Biochemist: The target is the transcription antitermination protein NusB from Alphaproteobacteria.

Target sequence: MSAPLPTSRRAAARLAAVQALYQLSEGAHEAREVIDQFVSVRTTEAGEGGMRPDADRGFFGELVEGSDSHRAELQPILEVALAGRTWDRVDRLVKAILLAAAYELRFRPDVPARVAINEYVEIAHDFFDQGEPGFINSVLDRVARTTRAAEFGP

Starting minibinder: MKELKKEILKAFERFAKKNPKKRKQVIRFAYLLLTFFFLNVKFVKDFIKNMPDPEMKEYMMKEFDKILKKL

A model of the two together, with the target as the first chain:
Amino acid sequence: MSAPLPTSRRAAARLAAVQALYQLSEGAHEAREVIDQFVSVRTTEAGEGGMRPDADRGFFGELVEGSDSHRAELQPILEVALAGRTWDRVDRLVKAILLAAAYELRFRPDVPARVAINEYVEIAHDFFDQGEPGFINSVLDRVARTTRAAEFGP
Amino acid sequence: MKELKKEILKAFERFAKKNPKKRKQVIRFAYLLLTFFFLNVKFVKDFIKNMPDPEMKEYMMKEFDKILKKL
Repeated sequence: MSAPLPTSRRAAARLAAVQALYQLSEGAHEAREVIDQFVSVRTTEAGEGGMRPDADRGFFGELVEGSDSHRAELQPILEVALAGRTWDRVDRLVKAILLAAAYELRFRPDVPARVAINEYVEIAHDFFDQGEPGFINSVLDRVARTTRAAEFGP
Repeated sequence: MKELKKEILKAFERFAKKNPKKRKQVIRFAYLLLTFFFLNVKFVKDFIKNMPDPEMKEYMMKEFDKILKKL
């Protein structure tokens, strides 16, 4: 099982944040508890739980806690972008990807919108071979056009 | 809990061997499951039920039932 690892500290943080948000969607644990587990556990390979040692821990924590605490602000934005599909009907892992990406698009203007979108679409390609990455790209493009309008031309 | 993770990983590997075109997806879902710290029977069943590939889901549910009988 060679090299499933993300290539940068931020890429590693984004993947870990998606994993943490997926775990949070179970509903049995608080965001802080899940964050602490990911940060405290080390792995030399992706065969055990936790976050890669080279991941940007601060960015990871921000993505998870920010996505979770701002859900009430982010979910309506995502629902508009879903073009009629309700949030409840979206695949659970797709939800985790969309929520982390929407947080980054809404609250991290230092990251260009297209860069952020591409990062989360790459994560989607790790888990899905069919239409899900394209769906995610379309939804996030719509989110970015409402949250980052100045970055998009006509 | 280590034994549960080990047996689940073996089942994923068997599926990947039988379905080489799905190897990338198998690897990713196996890694996703193995990153969790709070595994229990309910969680694993919910995880398998939420996998997108119908053949992988059906296979893994049957293998999980076999694993539970051993434990």

Structural biologist: Every structure and outcome here is a computed prediction, not an experimental measurement.

Biochemist: The first trial puts tryptophan in place of the binder's Phe29, which rests against the target's Leu93 and Phe127. Can I order it without expecting to lose binding?

Structural biologist: Yes, predicted binding improves, and this becomes the baseline. The binder shifts, and Trp29 keeps both contacts, reaches the target's Phe128 and hydrogen-bonds to the Phe127 backbone. Its larger ring probably covers this hydrophobic patch better while supplying a donor that phenylalanine lacks.

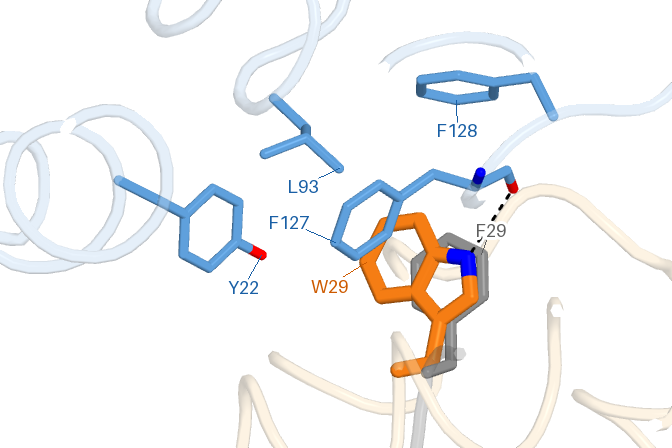
Tryptophan in place of Phe29, with the old side chain gray, the new one orange, and the target's Tyr22, Leu93, Phe127 and Phe128 blue. In every panel, a dashed line is a polar contact in that particular model; a bond that most other predictions lack is treated as absent in the text.

Biochemist: Binder loop residue Phe38 has no steady target contact in this baseline. Is leucine in its place likely to make the binder stickier?

Structural biologist: No, predicted binding is about unchanged, so Phe38 stays. Leucine finds no lasting partner either.

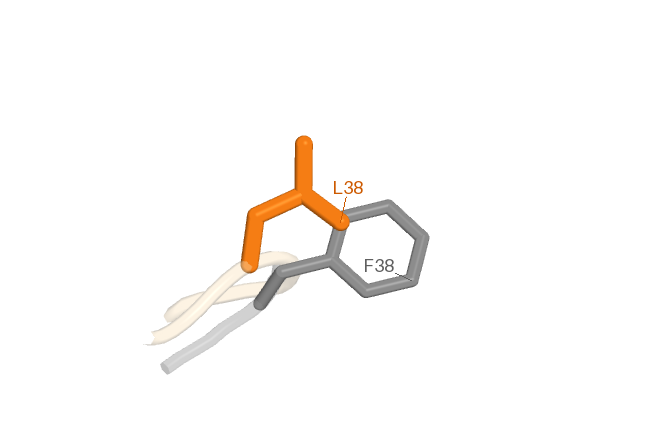
Leucine in place of Phe38, with no target residue near enough to draw.

Biochemist: Leu32, on the binder's second helix, touches the target's Gln19, Tyr22, Leu93 and Phe127. Is histidine in its place predicted to outperform the baseline?

Structural biologist: No, it falls far short. The pose moves, and histidine keeps those neighbors except Leu93. A polar ring probably suits this largely hydrophobic spot poorly.

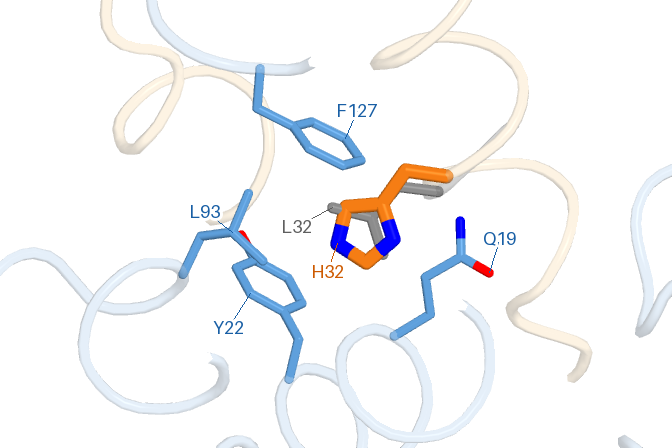
Histidine in place of Leu32, beside the target's Gln19, Tyr22, Leu93 and Phe127.

Biochemist: Would valine in place of the binder's Trp29, which lies on the target's Leu93, Phe127 and Phe128, strengthen the grip?

Structural biologist: No, the predicted grip weakens greatly, and no reliable pose emerges. Valine is presumably too short to cover the patch, and its side chain cannot hydrogen-bond.

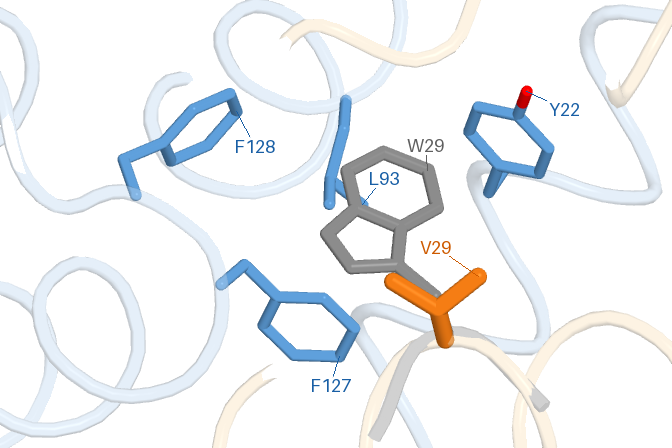
Valine in place of Trp29, laid onto the earlier pose near the target's Leu93, Phe127 and Phe128.

Biochemist: Now the binder gets histidine in place of Gln25, tyrosine in place of Phe43 and glutamine in place of Asn50. Gln25 touches the target's Phe127, Phe43 touches Glu26, and Asn50 grazes Tyr22, Asp91 and Arg92. What outcome is expected?

Structural biologist: Binding is likely impaired. His25 only brushes the target, Tyr43 stays against Glu26, and Gln50 hydrogen-bonds to Tyr22 and Arg92. Looser packing at 25 might outweigh those bonds, but no change is isolated.

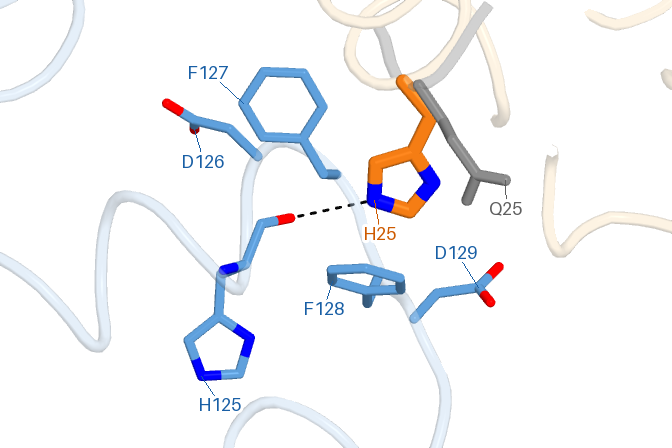
Histidine in place of Gln25, near the target's Asp126, Phe127 and Asp129.

Biochemist: The binder's Thr35 touches the target's Phe38 and makes backbone hydrogen bonds with Gln23 and Gln37. Say what asparagine in its place does to the interaction.

Structural biologist: It tightens the modelled interaction and joins the baseline. Asn35 keeps the same contacts, so they don't explain the gain, though the binder's Gln25 adds a hydrogen bond to the target's Phe127 backbone.

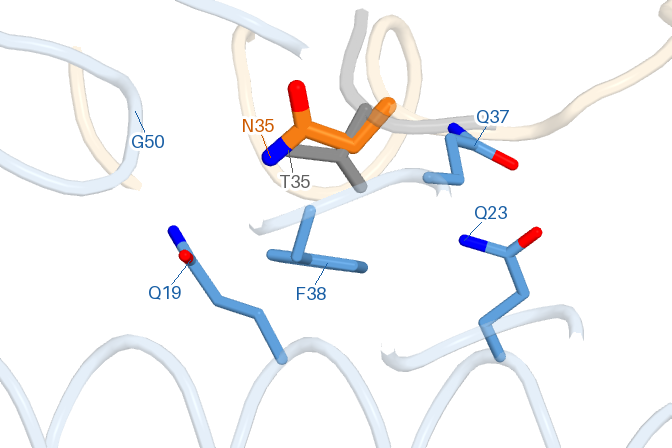
Asparagine in place of Thr35, beside the target's Gln23, Gln37 and Phe38.

Biochemist: Next come valine in place of Tyr31, valine in place of Phe36 and asparagine in place of Asp53. The binder's Tyr31 touches the target's Gly49, Phe36 lies on Tyr22, Gln23 and Glu26, and Asp53 sits near the like-charged Asp129. Can I order this expecting no loss?

Structural biologist: No, binding likely drops. Both valines hardly reach the target, and Asn53 has no steady contact. Losing the aromatic rings may cost more than relieving the repulsion gains.

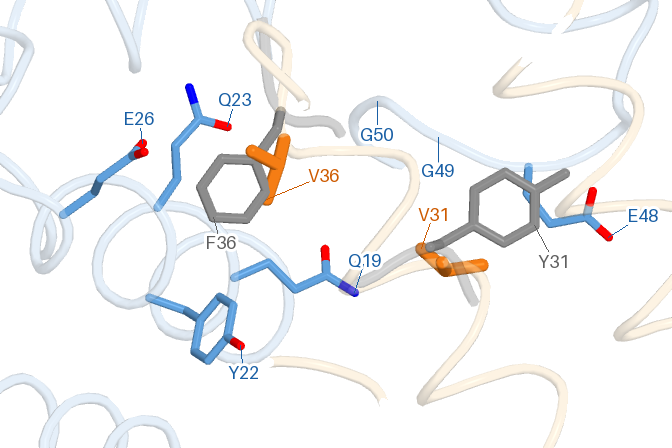
Valines in place of Tyr31 and Phe36, near the target's Gln19, Tyr22, Gln23 and Gly49.

Biochemist: Phe47, on the binder's third helix, leans on the target's Tyr22. Is methionine in its place likely to be stickier?

Structural biologist: No, it is predicted to be far less sticky, with no dependable pose. The rigid ring may brace the binder as well as meet Tyr22, but the contacts alone don't explain so large a loss.

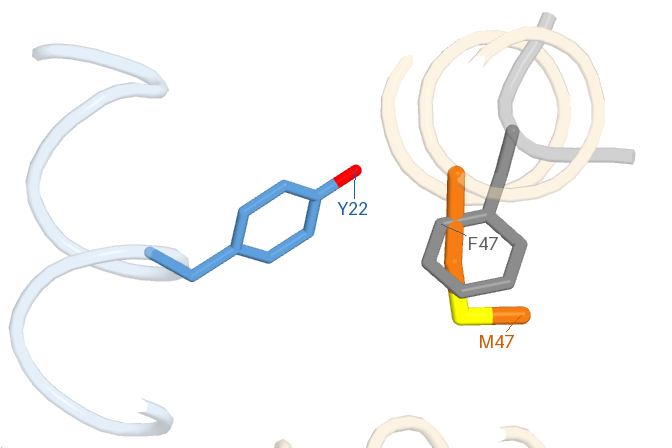
Methionine in place of Phe47, beside the target's Tyr22.

Biochemist: The binder's Arg28 forms a salt bridge with the target's Asp126 and also touches Leu15 and Phe127. Is it correct that glycine in its place should outperform the baseline?

Structural biologist: No, the two are predicted to be on par, so Arg28 stays for now. Glycine scarcely meets the target, but the pose shifts and the binder's Gln25 picks up the target's His125, Phe128 and Asp129, perhaps offsetting the lost bridge.

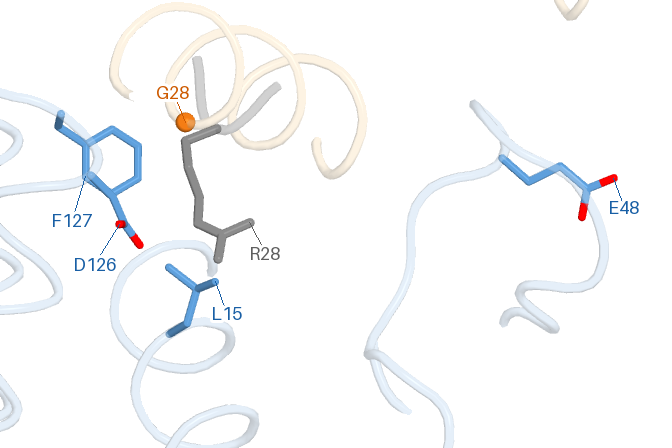
Glycine in place of Arg28, near the target's Leu15, Asp126 and Phe127.

Biochemist: Take glycine in place of Arg28 again, with isoleucine in place of Gln25 and tyrosine in place of Phe36. The binder's Gln25 touches the target's Phe127 and bonds to its backbone, while Phe36 meets Tyr22, Gln23 and Glu26. Would this strengthen the grip?

Structural biologist: Yes, the predicted grip strengthens, and all three enter the baseline. In a shifted pose, Ile25 lies against Phe127, Phe128 and Asp129, and Tyr36 adds a hydrogen bond to the Gln23 backbone. The binder's Lys22 also pairs with Asp129. Glycine alone is neutral, so the hydrophobic isoleucine or the new hydroxyl may help, though the credit can't be divided.

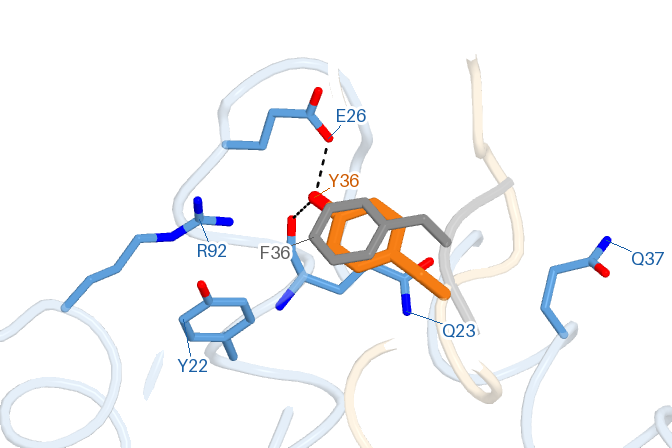
Tyrosine in place of Phe36, beside the target's Tyr22, Gln23 and Glu26.

Biochemist: What is expected from phenylalanine in place of the binder's Leu34, which touches the target's Gly49?

Structural biologist: Binding is likely comparable, and Leu34 remains. The ring only skims Gly49, so this glycine-rich target loop seems to offer extra bulk little to hold.

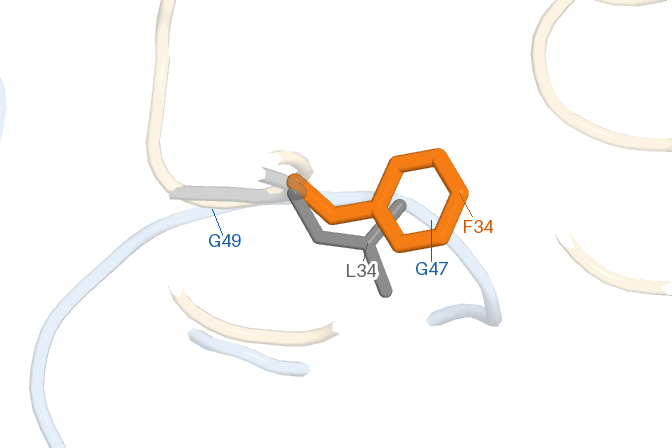
Phenylalanine in place of Leu34, near the target's Gly47 and Gly49.

Biochemist: Now the binder takes phenylalanine in place of Leu9, arginine in place of Lys24, lysine in place of Asn35 and isoleucine in place of Leu39. Leu9 touches the target's Gly47 and Lys24 touches Asp126. Asn35 hydrogen-bonds with Gln19, Gln23 and Gly50 and meets Phe38 and Gly49, while Leu39 has no steady partner. What happens to the interaction?

Structural biologist: It tightens in the prediction, and all four carry forward. Arg24 forms salt bridges with Glu122 and Asp126, bonds to the Glu122 backbone and touches His125. Phe9 meets Met1, Lys35 lies along Gln19 and Phe38 while keeping the Gln23 and Gly50 bonds, and Ile39 still has no steady contact. Arginine's broad, charged tip plausibly suits the acidic pair, but it isn't tested alone.

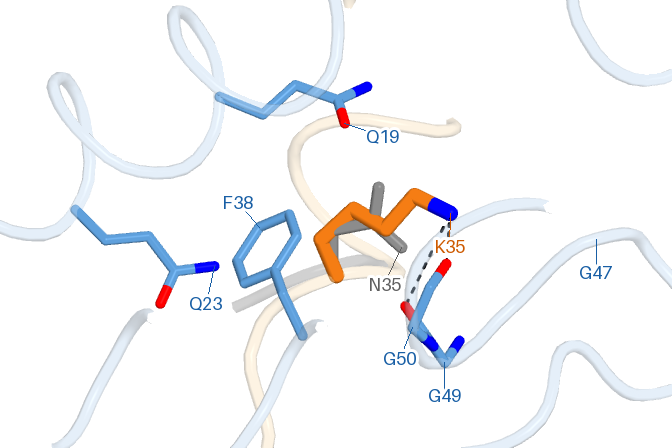
Lysine in place of Asn35, near the target's Gln19, Gln23, Phe38 and Gly50.

Biochemist: The binder's Leu32 now touches the target's Gln19, Tyr22 and Phe127. On this baseline, can I order histidine in its place without expecting a loss?

Structural biologist: No, predicted binding drops sharply again. Histidine keeps the same neighbors, pointing to its polarity or shape as the problem. The binder's Lys22 also loses its bridge to the target's Asp129.

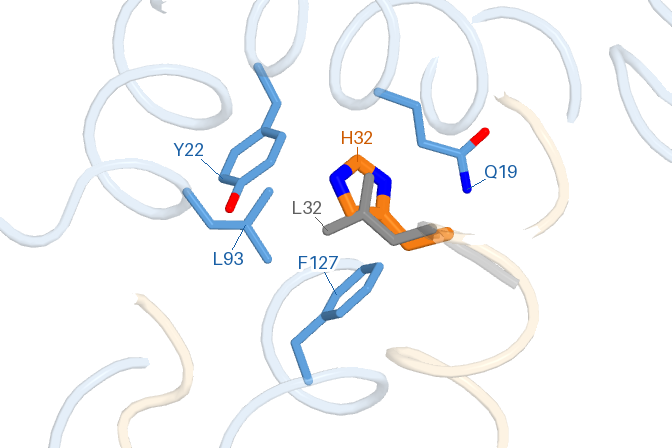
Histidine in place of Leu32, among the target's Gln19, Tyr22, Leu93 and Phe127.

Biochemist: The binder's Tyr31 now hydrogen-bonds to the backbones of the target's Met1, Ala3 and Ala46, and touches Ser2 and Gly47. Is valine in its place, alone, likely to be stickier?

Structural biologist: No, likely less sticky. Valine merely grazes the target's Gln19. Tyrosine's reach and hydroxyl apparently link the target's N-terminus to the loop around Ala46, which valine cannot do.

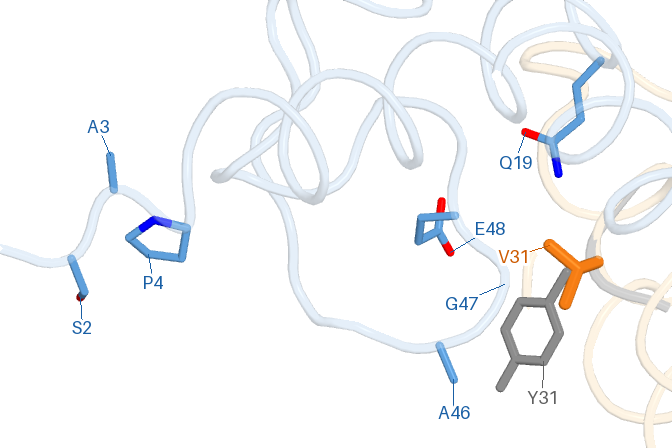
Valine in place of Tyr31, near the target's Ala3, Gln19, Ala46 and Gly47.

Biochemist: Consider lysine in place of Arg24, alanine in place of Gly28 and glutamine in place of that same Tyr31. The binder's Arg24 bridges the target's Glu122 and Asp126, and Gly28 brushes Asp126 and Phe127. Is this predicted to beat the baseline?

Structural biologist: No, it underperforms badly. Ala28 settles against Asp126 and Phe127, but Lys24 loses the salt bridges and Gln31 hardly reaches Gly47. Giving up both anchors probably accounts for it, in unknown shares.

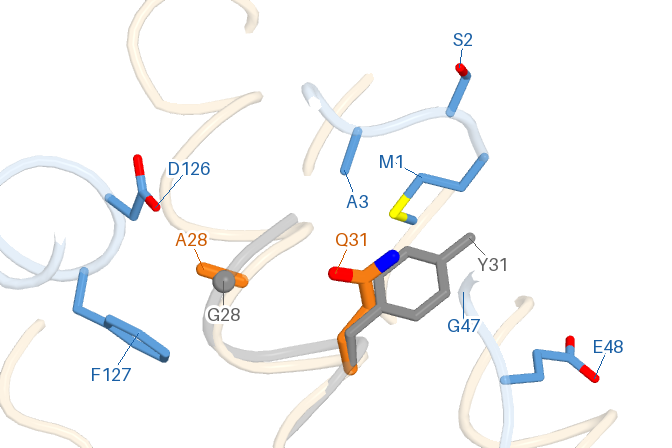
Glutamine in place of Tyr31 and alanine in place of Gly28, near the target's Gly47, Asp126 and Phe127.

Biochemist: Would glutamate in place of the binder's Leu32, against the target's Gln19, Tyr22 and Phe127, strengthen the grip?

Structural biologist: No, the modelled grip is far weaker, with no trustworthy pose. Burying a charge beside those aromatic rings is probably costly.

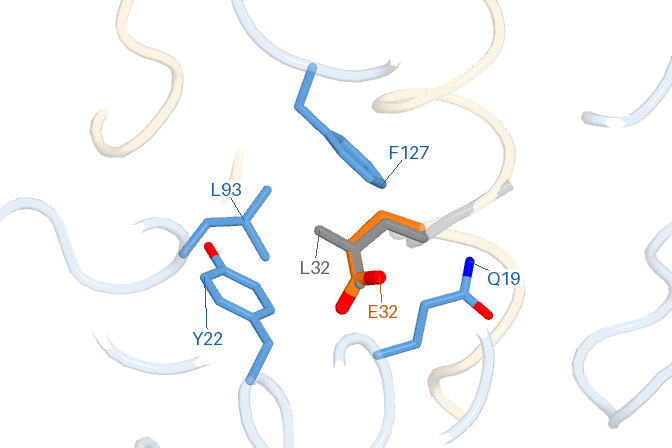
Glutamate in place of Leu32, near the target's Gln19, Tyr22, Leu93 and Phe127.

Biochemist: This trial has asparagine in place of both Arg23 and Leu32, proline in place of Tyr36 and arginine in place of Phe37. The binder's Arg23 skims the target's Met1 and Ser2, and Leu32 sits as before. Tyr36 touches Gln23 and bonds to Glu26, while Phe37 rests on Gln37 and Val41. What is expected?

Structural biologist: Binding is likely severely impaired, and no convincing pose appears. Another polar residue at 32 fits the earlier losses, but removing the two loop aromatics could matter too.

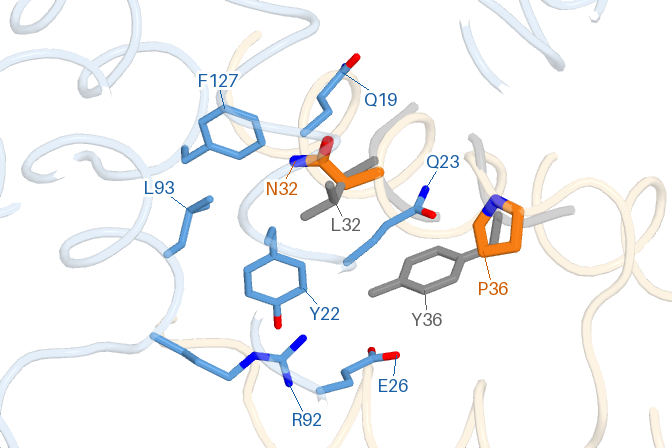
Asparagine in place of Leu32 and proline in place of Tyr36, laid onto the earlier pose near the target's Tyr22, Gln23, Glu26 and Phe127.

Biochemist: Take aspartate in place of Arg24, histidine in place of Phe43 and isoleucine in place of Phe47. The binder's Arg24 pairs with the target's Glu122 and Asp126, while Phe43 and Phe47 now only graze Glu26 and Tyr22, respectively. What does this do?

Structural biologist: It greatly loosens the predicted interaction. Asp24 loses the salt bridges, His43 still grazes Glu26, and Ile47 rests on Tyr22. A negative charge facing acidic residues is a likely cause, though the third-helix changes may contribute.

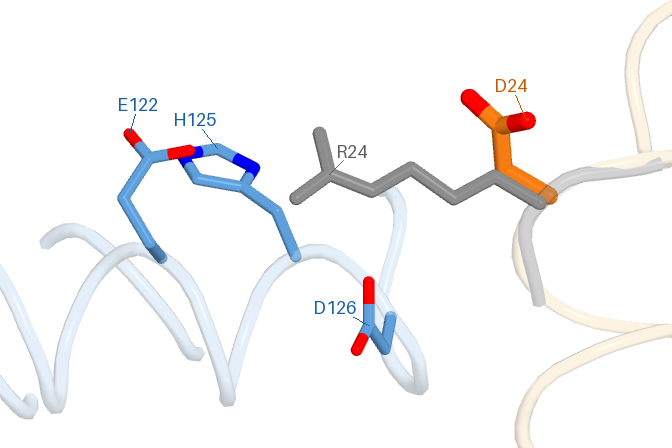
Aspartate in place of Arg24, near the target's Glu122, His125 and Asp126.

Biochemist: Which design comes out best overall?

Structural biologist: The baseline carrying Phe9, Arg24, Ile25, Gly28, Trp29, Lys35, Tyr36 and Ile39. It is predicted to bind far better than the start, with a confidently modelled interface.

Final sequence: MKELKKEIFKAFERFAKKNPKKRRIVIGWAYLLLKYFFINVKFVKDFIKNMPDPEMKEYMMKEFDKILKKL

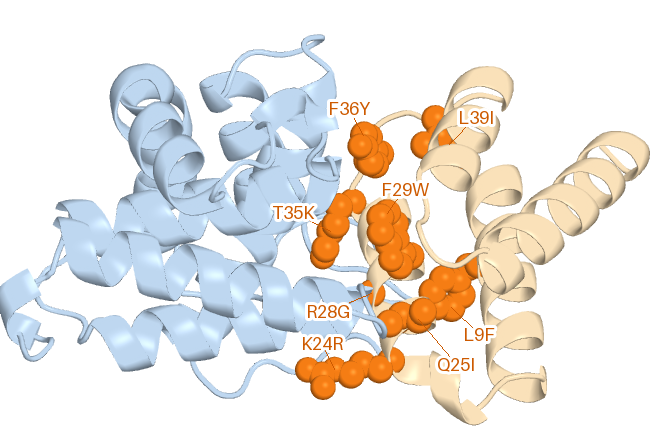
The whole final complex, with the target pale blue, the binder pale orange and the side chains that differ from the start as orange spheres.

Biochemist: What does this target want from a binder?

Structural biologist: The predictions favor a hydrophobic center on the binder's second helix: tryptophan at 29 over the target's Leu93, Phe127 and Phe128, and leucine at 32 against Tyr22 and Phe127. Around it, they favor tyrosine at 31, bonding to the target's backbone, and phenylalanine at 47.

Evidence from combined changes supports arginine at binder position 24, facing the target's Glu122 and Asp126, isoleucine at 25 on Phe127 and Phe128, and tyrosine at 36 beside Gln23 and Glu26. Binder positions 28, 34 and 38 tolerate the single changes tried, and 35 accepts asparagine or lysine. The predictions argue against polar or charged side chains at 32, small ones at 29 or 31, methionine at 47 and, probably, an acid at 24.